Engineer: The target is a DUF4178 domain-containing protein from Maricaulis sp.: MTLISSLAPLAIAVSGVLSDAPVPQDIRFDVFRNGSPMGAHEVAFSRTDAGDLRVDIDIDLSVRFGPIQVFRYEHDATEYWRNGDLVAVQAATFSDGEWSRWQAGFEQASQIDFDVLPPSSHWLGYDPTLSAVLNTETGEAMEVVIESYEPAPFDTGAGSVMARRVRMTGSLTVDLWYDEAGNWVGCEFEARGQRIRYVLAT

The starting binder is this nanobody, numbered sequentially: QVQLVESGGGLVRTGGSLRLSCAASGSLSDYIRMKWYRQAPGLQREWIATIRWFPPRLYASSVEGRFTGSRENEETVYLYLNNLEPEDTAVYYCEVIHVYKPKSYWGQGTQVTVSS

Predicted complex (target, then binder):
């Protein structure tokens, strides 16, 4: 006879090994501006001691002309997820020469109303019925329209997969691609007249 | 004003399978989160799955690989329980959370009993 958790211990005759719960595989994109490399967007997953999913987002983009840096953007965020819900976020963003920072959920474990809005970090994807997301740069809701398309062949840059395109418009305009298992595999948008394309790294 | 009724529980032998359903008295198209929980005798209610309209679906490590959820229409969400073991014996509950209303809705639960 096997007891829940107590047997693995307490799962049926299996003793002693505390396993980490499975986490998603880390994601890395190389980011291109009009076909020229400009940096990377990374999402790393881990488990906290309390059993929450920790998600570390690191975006590091720059454009240089010779020795001169003419553009710099950096976004560092940590998300904590419990039972499929976002429960805490902290973020720091360098844009237009200035840092901005915000956080929520760290004072009290369950004070956050934003736990029903998905963050605009893209890795988990979006329910097509949403009309708002949590802007991870500001901590404020931003209005969006989400369109989802049927899966089609998509070139990740590292190979072709069947992927569903998701187009978000409104306060944010971006195209996202997710494979049939829901993994985030592509991103494209236009910023300041420049085409930005994510290429999945292995 | 959404009411949820879980069904599909029952007695099953170790290694067996069941399909649970959560039926709504209205459309679920306005809700972005559907979750499954279970509560074994003497234990706290345990989250086991979050079922989204599109993948990924999220599962507790205790059930990942064995349980699969789906949302096939606007009124019904399913949880497929495979390779059941005695420790899966519990009352299974569904919860629906609406994005724009500070409200969740719960069903009354359906009993799953796994015999050795």

Analyst: Every structure and binding outcome here is predicted from a model of the interface, not measured.

Engineer: Is Arg52Tyr + Pro56Asn, in the binder's CDR2, expected to enhance or reduce affinity?

Analyst: It is expected to enhance it greatly. The starting binder has no reliable placement, whereas now both new residues rest against target Leu124, and Asn56 hydrogen-bonds to its backbone. An aromatic ring suits a leucine, and asparagine can donate a bond that proline cannot, though neither swap is isolated. This becomes the parent sequence.

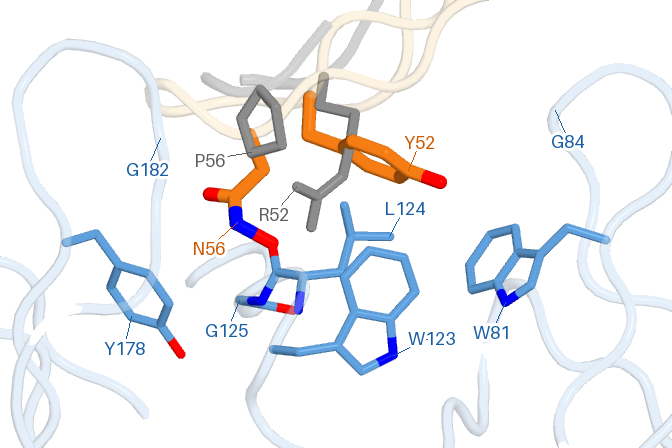
Arg52Tyr + Pro56Asn near target Trp123 and Leu124, with old side chains gray, new ones orange and target residues blue. Only one of the repeated predictions is pictured each time, with dashes for its possible hydrogen bonds; the description keeps to bonds found in a majority of the models.

Engineer: What consequence does Trp53Tyr + Tyr100Phe have for binding?

Analyst: Essentially none is predicted, so the parent stays. Either ring at CDR2 position 53 lies against target Pro128. In CDR3, Phe100 still meets target Val116 but lacks the hydroxyl, and the bond to target Thr129's backbone goes. That bond seems dispensable, or is offset by binder Arg33's new salt bridge to target Asp85.

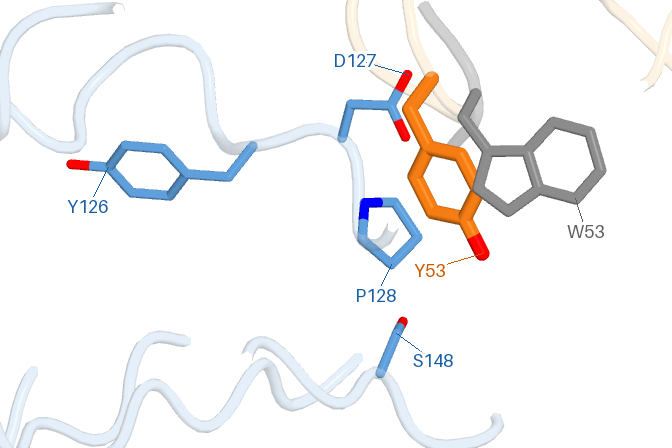
Trp53Tyr beside target Tyr126, Asp127 and Pro128.

Engineer: Does Phe54Ile + Tyr100Phe improve affinity?

Analyst: No, predicted affinity drops, and we keep the parent. CDR2's Phe54 spans target Pro128, Arg164, Val166 and Tyr178, while isoleucine retains only Tyr178. Phe100 loses the Thr129 bond and only grazes target Val116. Since the previous step tolerates Phe100, suspicion falls on losing the broad ring at 54.

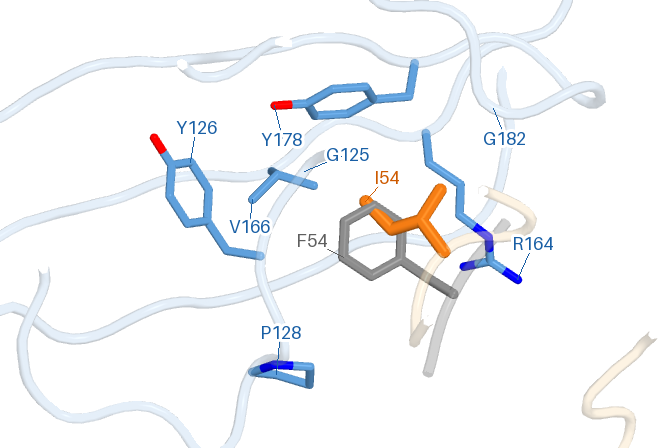
Phe54Ile near target Pro128, Arg164, Val166 and Tyr178.

Engineer: How would you characterise the impact of Asn56Thr on the bound state?

Analyst: The modelled bound state is destabilised, so the swap is dropped. Threonine still touches target Leu124 but misses its backbone hydrogen bond, probably because it is shorter than asparagine. Binder Arg33 also trades its salt bridge with target Asp115 for one with Asp85.

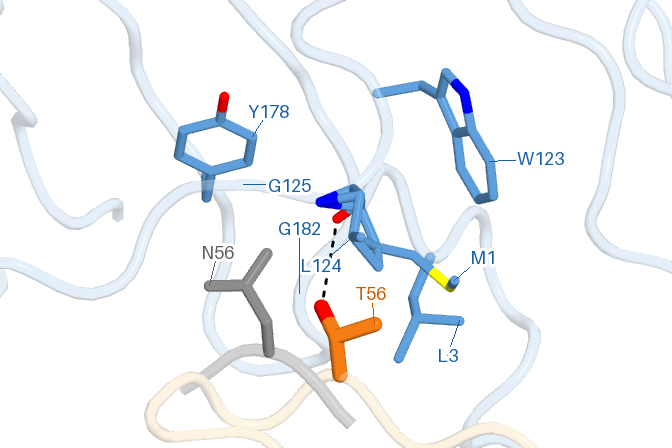
Asn56Thr beside target Trp123, Leu124 and Gly182.

Engineer: Would Thr50Ser + Leu58Val, both in CDR2, make a stronger or weaker binder?

Analyst: Much weaker, by prediction, with no dependable docking, so neither is kept. Thr50 only brushes target Gly84, but Leu58 nestles against target Trp81, Trp123 and Leu124. Valine may be too short to fill that hydrophobic patch.

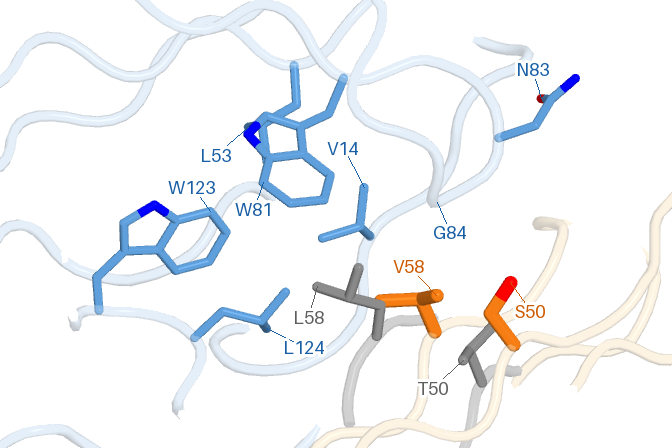
Thr50Ser + Leu58Val near target Trp81, Gly84, Trp123 and Leu124.

Engineer: Is Arg57Glu + Leu58Ile expected to be enhancing or reducing?

Analyst: Expected to be strongly reducing. The model cannot place this variant with confidence, and the parent stands. Arg57 lightly touches target Leu124, Ala181 and Gly182, and reversing its charge may suit this acidic target poorly. Isoleucine, branching nearer the backbone, could also fit the tryptophan patch less well than Leu58.

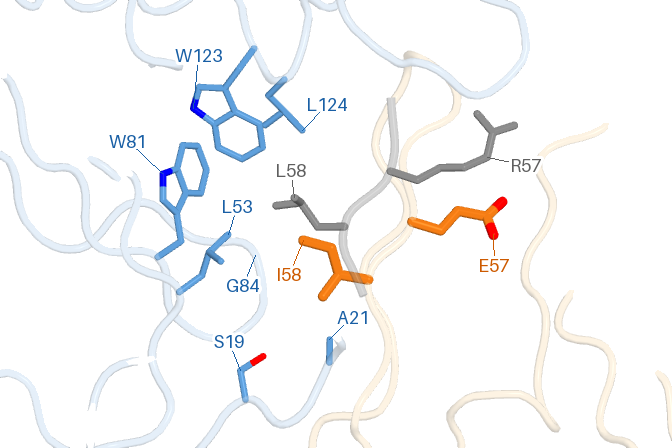
Arg57Glu + Leu58Ile near target Trp81, Trp123 and Leu124.

Engineer: What does Pro102Arg, in CDR3, do to binding?

Analyst: Predicted binding becomes stronger. Proline makes no lasting contact, while the long, positive arginine forms a salt bridge with target Asp113. In CDR1, Tyr31 also gains a bond to target Asp115's backbone and settles against target Asp127 and Leu130. These gains seem to outweigh lost contacts with target Val166 and Val116. This is the new parent sequence.

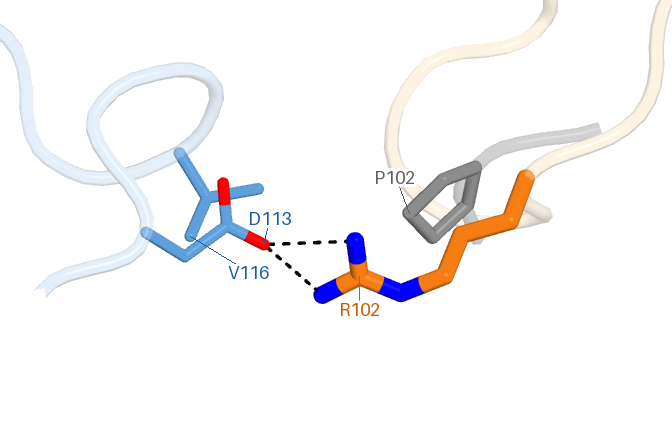
Pro102Arg beside target Asp113 and Val116.

Engineer: Does affinity improve with Asp30Gly + Ile32Tyr in CDR1?

Analyst: No, predicted affinity falls sharply, and the pair is discarded. Neither original residue holds the target steadily. Gly30 skims target Asp127 and Thr129, and Tyr32 finds no stable partner. Between them, Tyr31 loses its hold on target Asp115, Asp127 and Leu130, suggesting that the loop is disturbed.

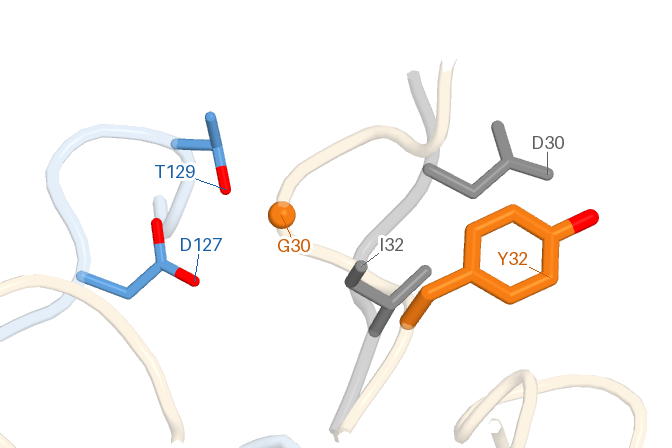
Asp30Gly + Ile32Tyr near target Asp127 and Thr129, with the old binder laid onto the new pose.

Engineer: How does Ile32Tyr + Val99Ser affect the bound state?

Analyst: It is heavily destabilised in the model, so the parent remains. Tyr32 now reaches target Asp127, but CDR3's Val99, which leans on target Asp115, gives way to a serine with only glancing contacts. The binder shifts, and Tyr31 loses the same partners again. Both steps with Tyr32 share that loss, so its bulk may displace its neighbour.

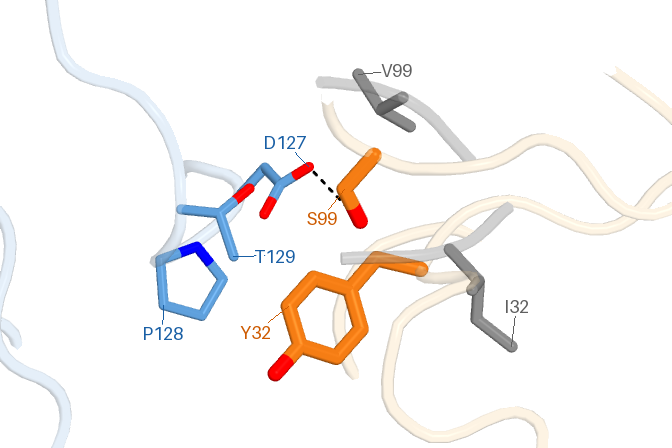
Ile32Tyr + Val99Ser near target Asp127, Pro128 and Thr129, with the old binder laid onto the new pose.

Engineer: With Phe54Ile + Tyr100Arg, is the binder stronger or weaker?

Analyst: Far weaker, as predicted, and we leave both out. Ile54 only brushes target Arg164, where phenylalanine sits firmly. Arg100 bonds to target Thr129's backbone but gives up tyrosine's contact with target Val116, and binder Tyr31 comes loose too. The hydrogen bond apparently cannot compensate for the lost packing.

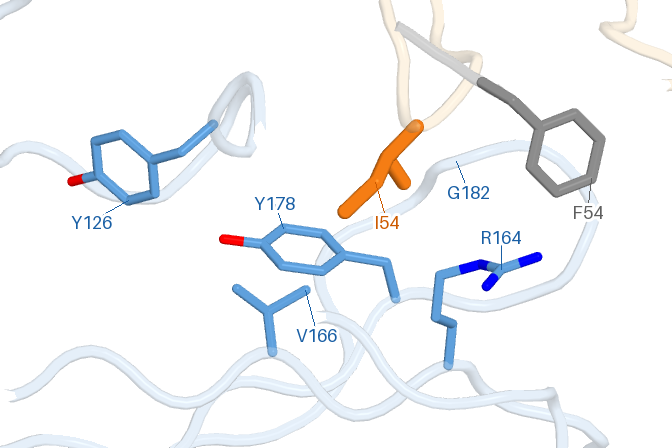
Phe54Ile near target Tyr126, Arg164, Val166 and Tyr178.

Engineer: Should Lys35Pro + Tyr59Arg enhance or reduce affinity?

Analyst: It is expected to reduce it greatly, leaving no trustworthy complex, so the parent is unchanged. Proline removes the salt bridge from CDR1's Lys35 to target Asp85 and may distort the strand. CDR2's Tyr59 bonds to target Arg47 through its backbone, which arginine could also do, but two positive side chains might repel there.

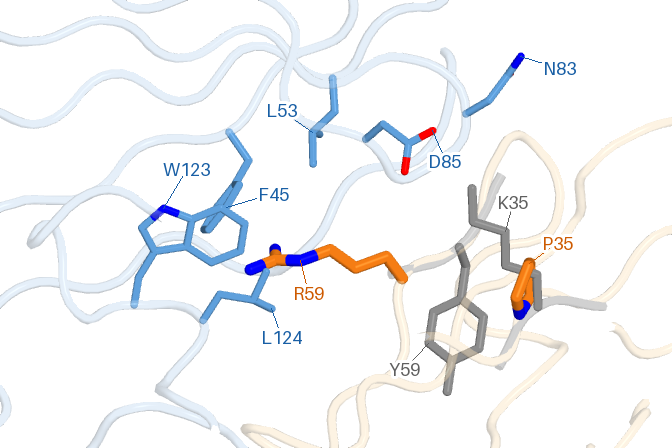
Lys35Pro + Tyr59Arg near target Asn83 and Asp85, with the variant laid onto the earlier design's pose.

Engineer: What follows for binding from Leu58Lys + Tyr100Trp?

Analyst: Predicted binding becomes much weaker, with no settled placement, and neither swap carries forward. Lysine brings a charge to where Leu58 meets target Trp81, Trp123 and Leu124, and burying a charge is usually costly. Tryptophan may also be too bulky for Tyr100's place against target Val116.

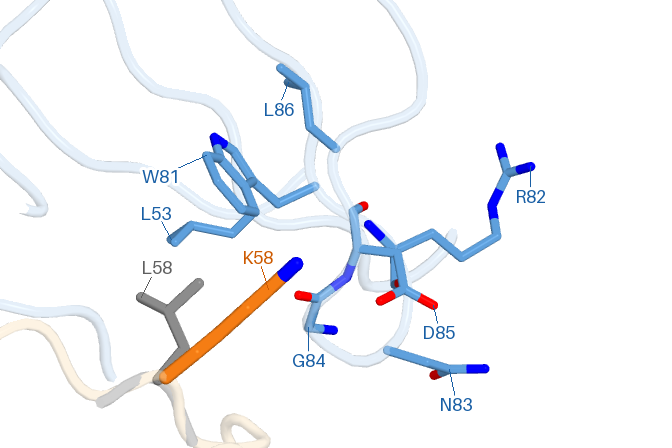
Leu58Lys near target Leu53, Trp81 and Gly84, with the variant laid onto the earlier design's pose.

Engineer: Can you tell me whether Arg33Glu + Tyr52Arg improves affinity?

Analyst: No, computed affinity drops steeply and the docking becomes uncertain, so we keep the parent. CDR1's Arg33 pairs with target Asp115, which glutamate would probably repel. Tyr52 lies against target Trp81 and Leu124 and bonds to target Gly84's backbone. Restoring the starting arginine removes that ring, so either swap could be responsible.

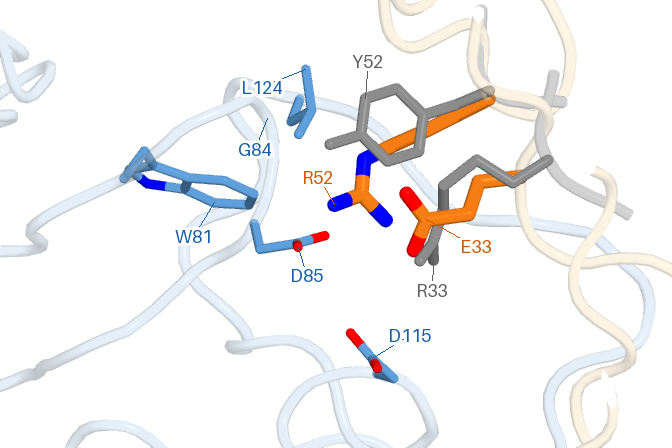
Arg33Glu + Tyr52Arg among target Trp81, Gly84, Asp85, Asp115 and Leu124.

Engineer: What is the impact of Arg33Gly + Arg102His on the bound state?

Analyst: The prediction is severe destabilisation, without a credible pose, and the parent holds. The two arginines form salt bridges to target Asp115 and Asp113 respectively. Glycine has no side chain, and histidine is shorter and mostly neutral, so this acidic loop probably loses its positive partners.

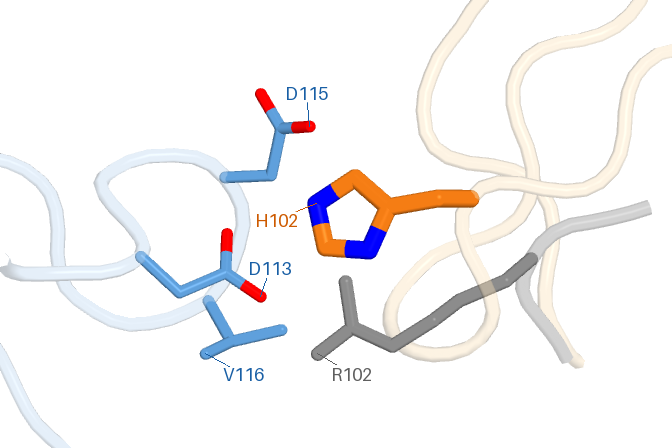
Arg102His near target Asp113, Asp115 and Val116.

Engineer: Would you call the binder stronger or weaker with Trp53Gly?

Analyst: Much weaker in the prediction, so it is set aside. Tryptophan covers target Tyr126, Asp127, Pro128 and Arg164, whereas glycine merely grazes Asp127. Binder Arg33, Lys35 and Asn56 gain polar contacts, but binder Tyr31, Arg57 and Tyr59 lose hydrogen bonds. In this sequence, the rearrangement seems not to repay the missing ring.

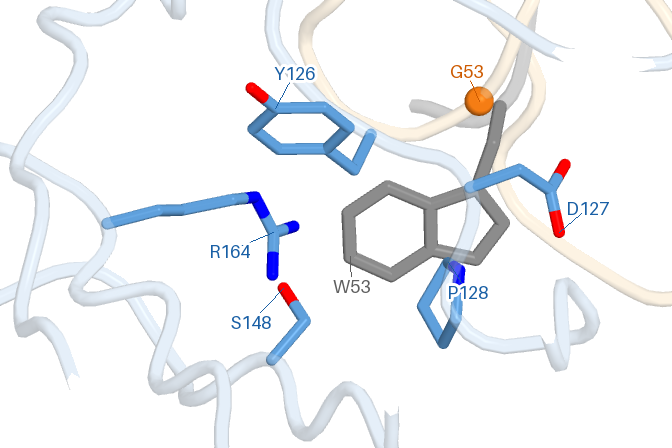
Trp53Gly beside target Tyr126, Asp127, Pro128 and Arg164.

Engineer: Is Phe54Leu + Leu58Val expected to be affinity-enhancing or affinity-reducing?

Analyst: Expected to be sharply reducing, and the parent stays. Leu54 scarcely reaches Phe54's partner, target Arg164. Val58 leaves target Trp81, Trp123 and Leu124 and just brushes Gly84. The binder moves, gaining some contacts elsewhere but losing those of Tyr31. Both side chains are still hydrophobic, so size and shape probably matter.

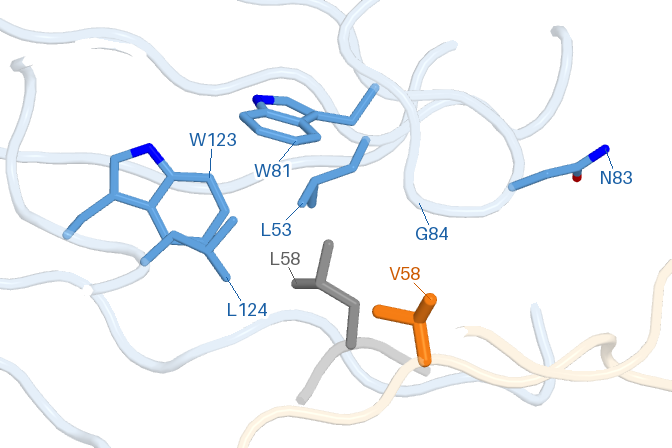
Leu58Val near target Trp81, Gly84, Trp123 and Leu124.

Engineer: What consequence does Asp30Gly + Trp53Gly have for binding?

Analyst: Predicted binding becomes stronger, making this the parent sequence. Both glycines only skim the target around Asp127, and tryptophan's broad contact is gone. However, binder Tyr31 keeps its hold and adds a backbone bond to target Thr129. As with Trp53Gly alone, binder Arg33 gains target Asp85 and binder Lys35 bonds to target Asn83's backbone, while a few other contacts lapse.

Engineer: How does that square with the earlier steps?

Analyst: Asp30Gly is the only difference from Trp53Gly alone, so it rescues that variant, although it fares badly alongside Ile32Tyr. Perhaps, with the tryptophan gone, removing a negative charge near target Asp127 lets CDR1 settle closer. The contacts explain this only partly.

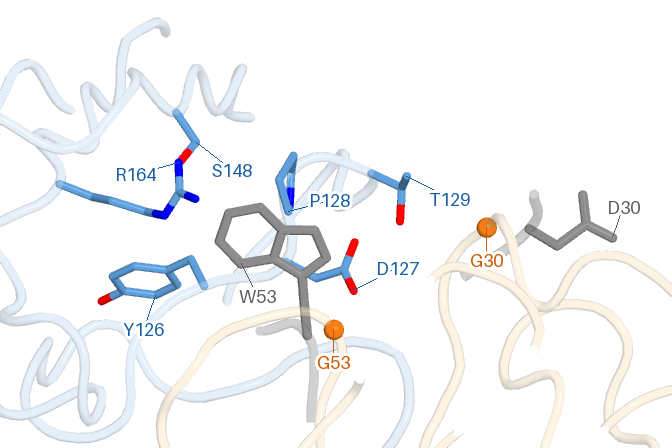
Asp30Gly + Trp53Gly near target Asp127, Pro128 and Thr129.

Engineer: Does Pro55Asp + Leu58Ile, in CDR2, improve affinity?

Analyst: No, predicted affinity drops greatly, and it is not adopted. Pro55 lightly touches target Glu180, Ala181 and Gly182, while Asp55 gains a salt bridge to target Arg164. But Ile58 keeps only target Leu53 and Trp81, losing Gly84, Trp123 and Leu124. The binder's Arg33 also loses target Asp85, and its Lys35 and Trp47 lose target Asn83. The new bridge appears too little compensation.

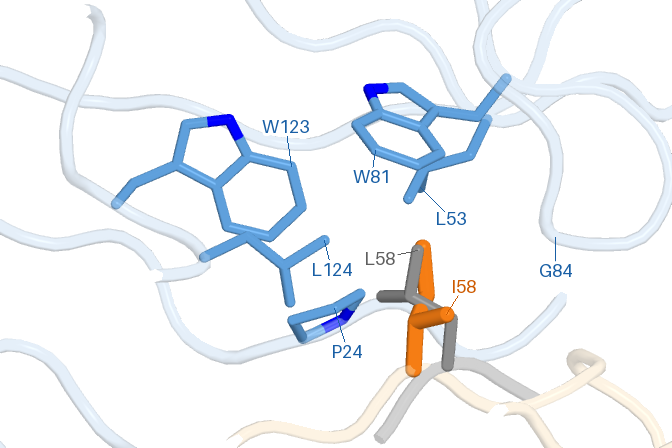
Leu58Ile among target Leu53, Trp81, Gly84, Trp123 and Leu124.

Engineer: Which design is best overall?

Analyst: The one carrying Asp30Gly + Arg52Tyr + Trp53Gly + Pro56Asn + Pro102Arg, which has a confidently modelled interface and is predicted to bind far better than the start: QVQLVESGGGLVRTGGSLRLSCAASGSLSGYIRMKWYRQAPGLQREWIATIYGFPNRLYASSVEGRFTGSRENEETVYLYLNNLEPEDTAVYYCEVIHVYKRKSYWGQGTQVTVSS

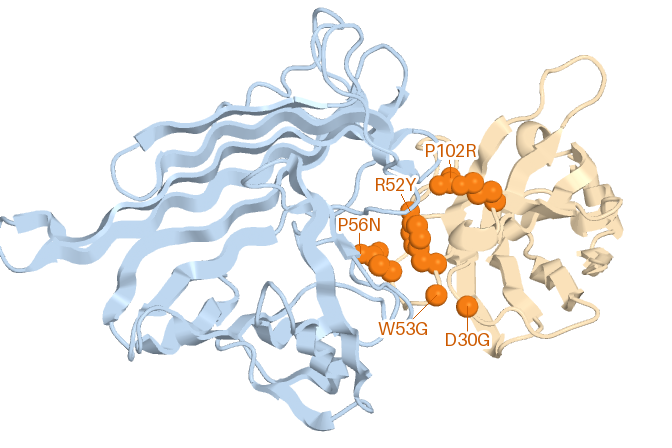
The whole final complex, with the target pale blue, the binder pale orange and side chains that differ from the start as orange spheres.

Engineer: What does this target want from a binder?

Analyst: The predictions favor a close fit from CDR2 against target Trp81, Trp123 and Leu124. That means leucine at binder position 58, tyrosine at 52, an asparagine at 56 that reaches the target backbone, and phenylalanine at 54 along target Leu124 to Asp127. They also favor positive side chains at binder positions 33, 35 and 102, facing target Asp85, Asp115 and Asp113. Binder Tyr31 should stay seated by target Asp115 and Leu130, with binder Val99 and a ring at 100 against target Val116.

They disfavor threonine at binder position 56, and glycine at 53 unless 30 is glycine too. Variants that replace Leu58, shrink Phe54, put tyrosine at 32 or remove those positive charges all fare worse in the models, though those swaps come in pairs, so individual blame remains an inference.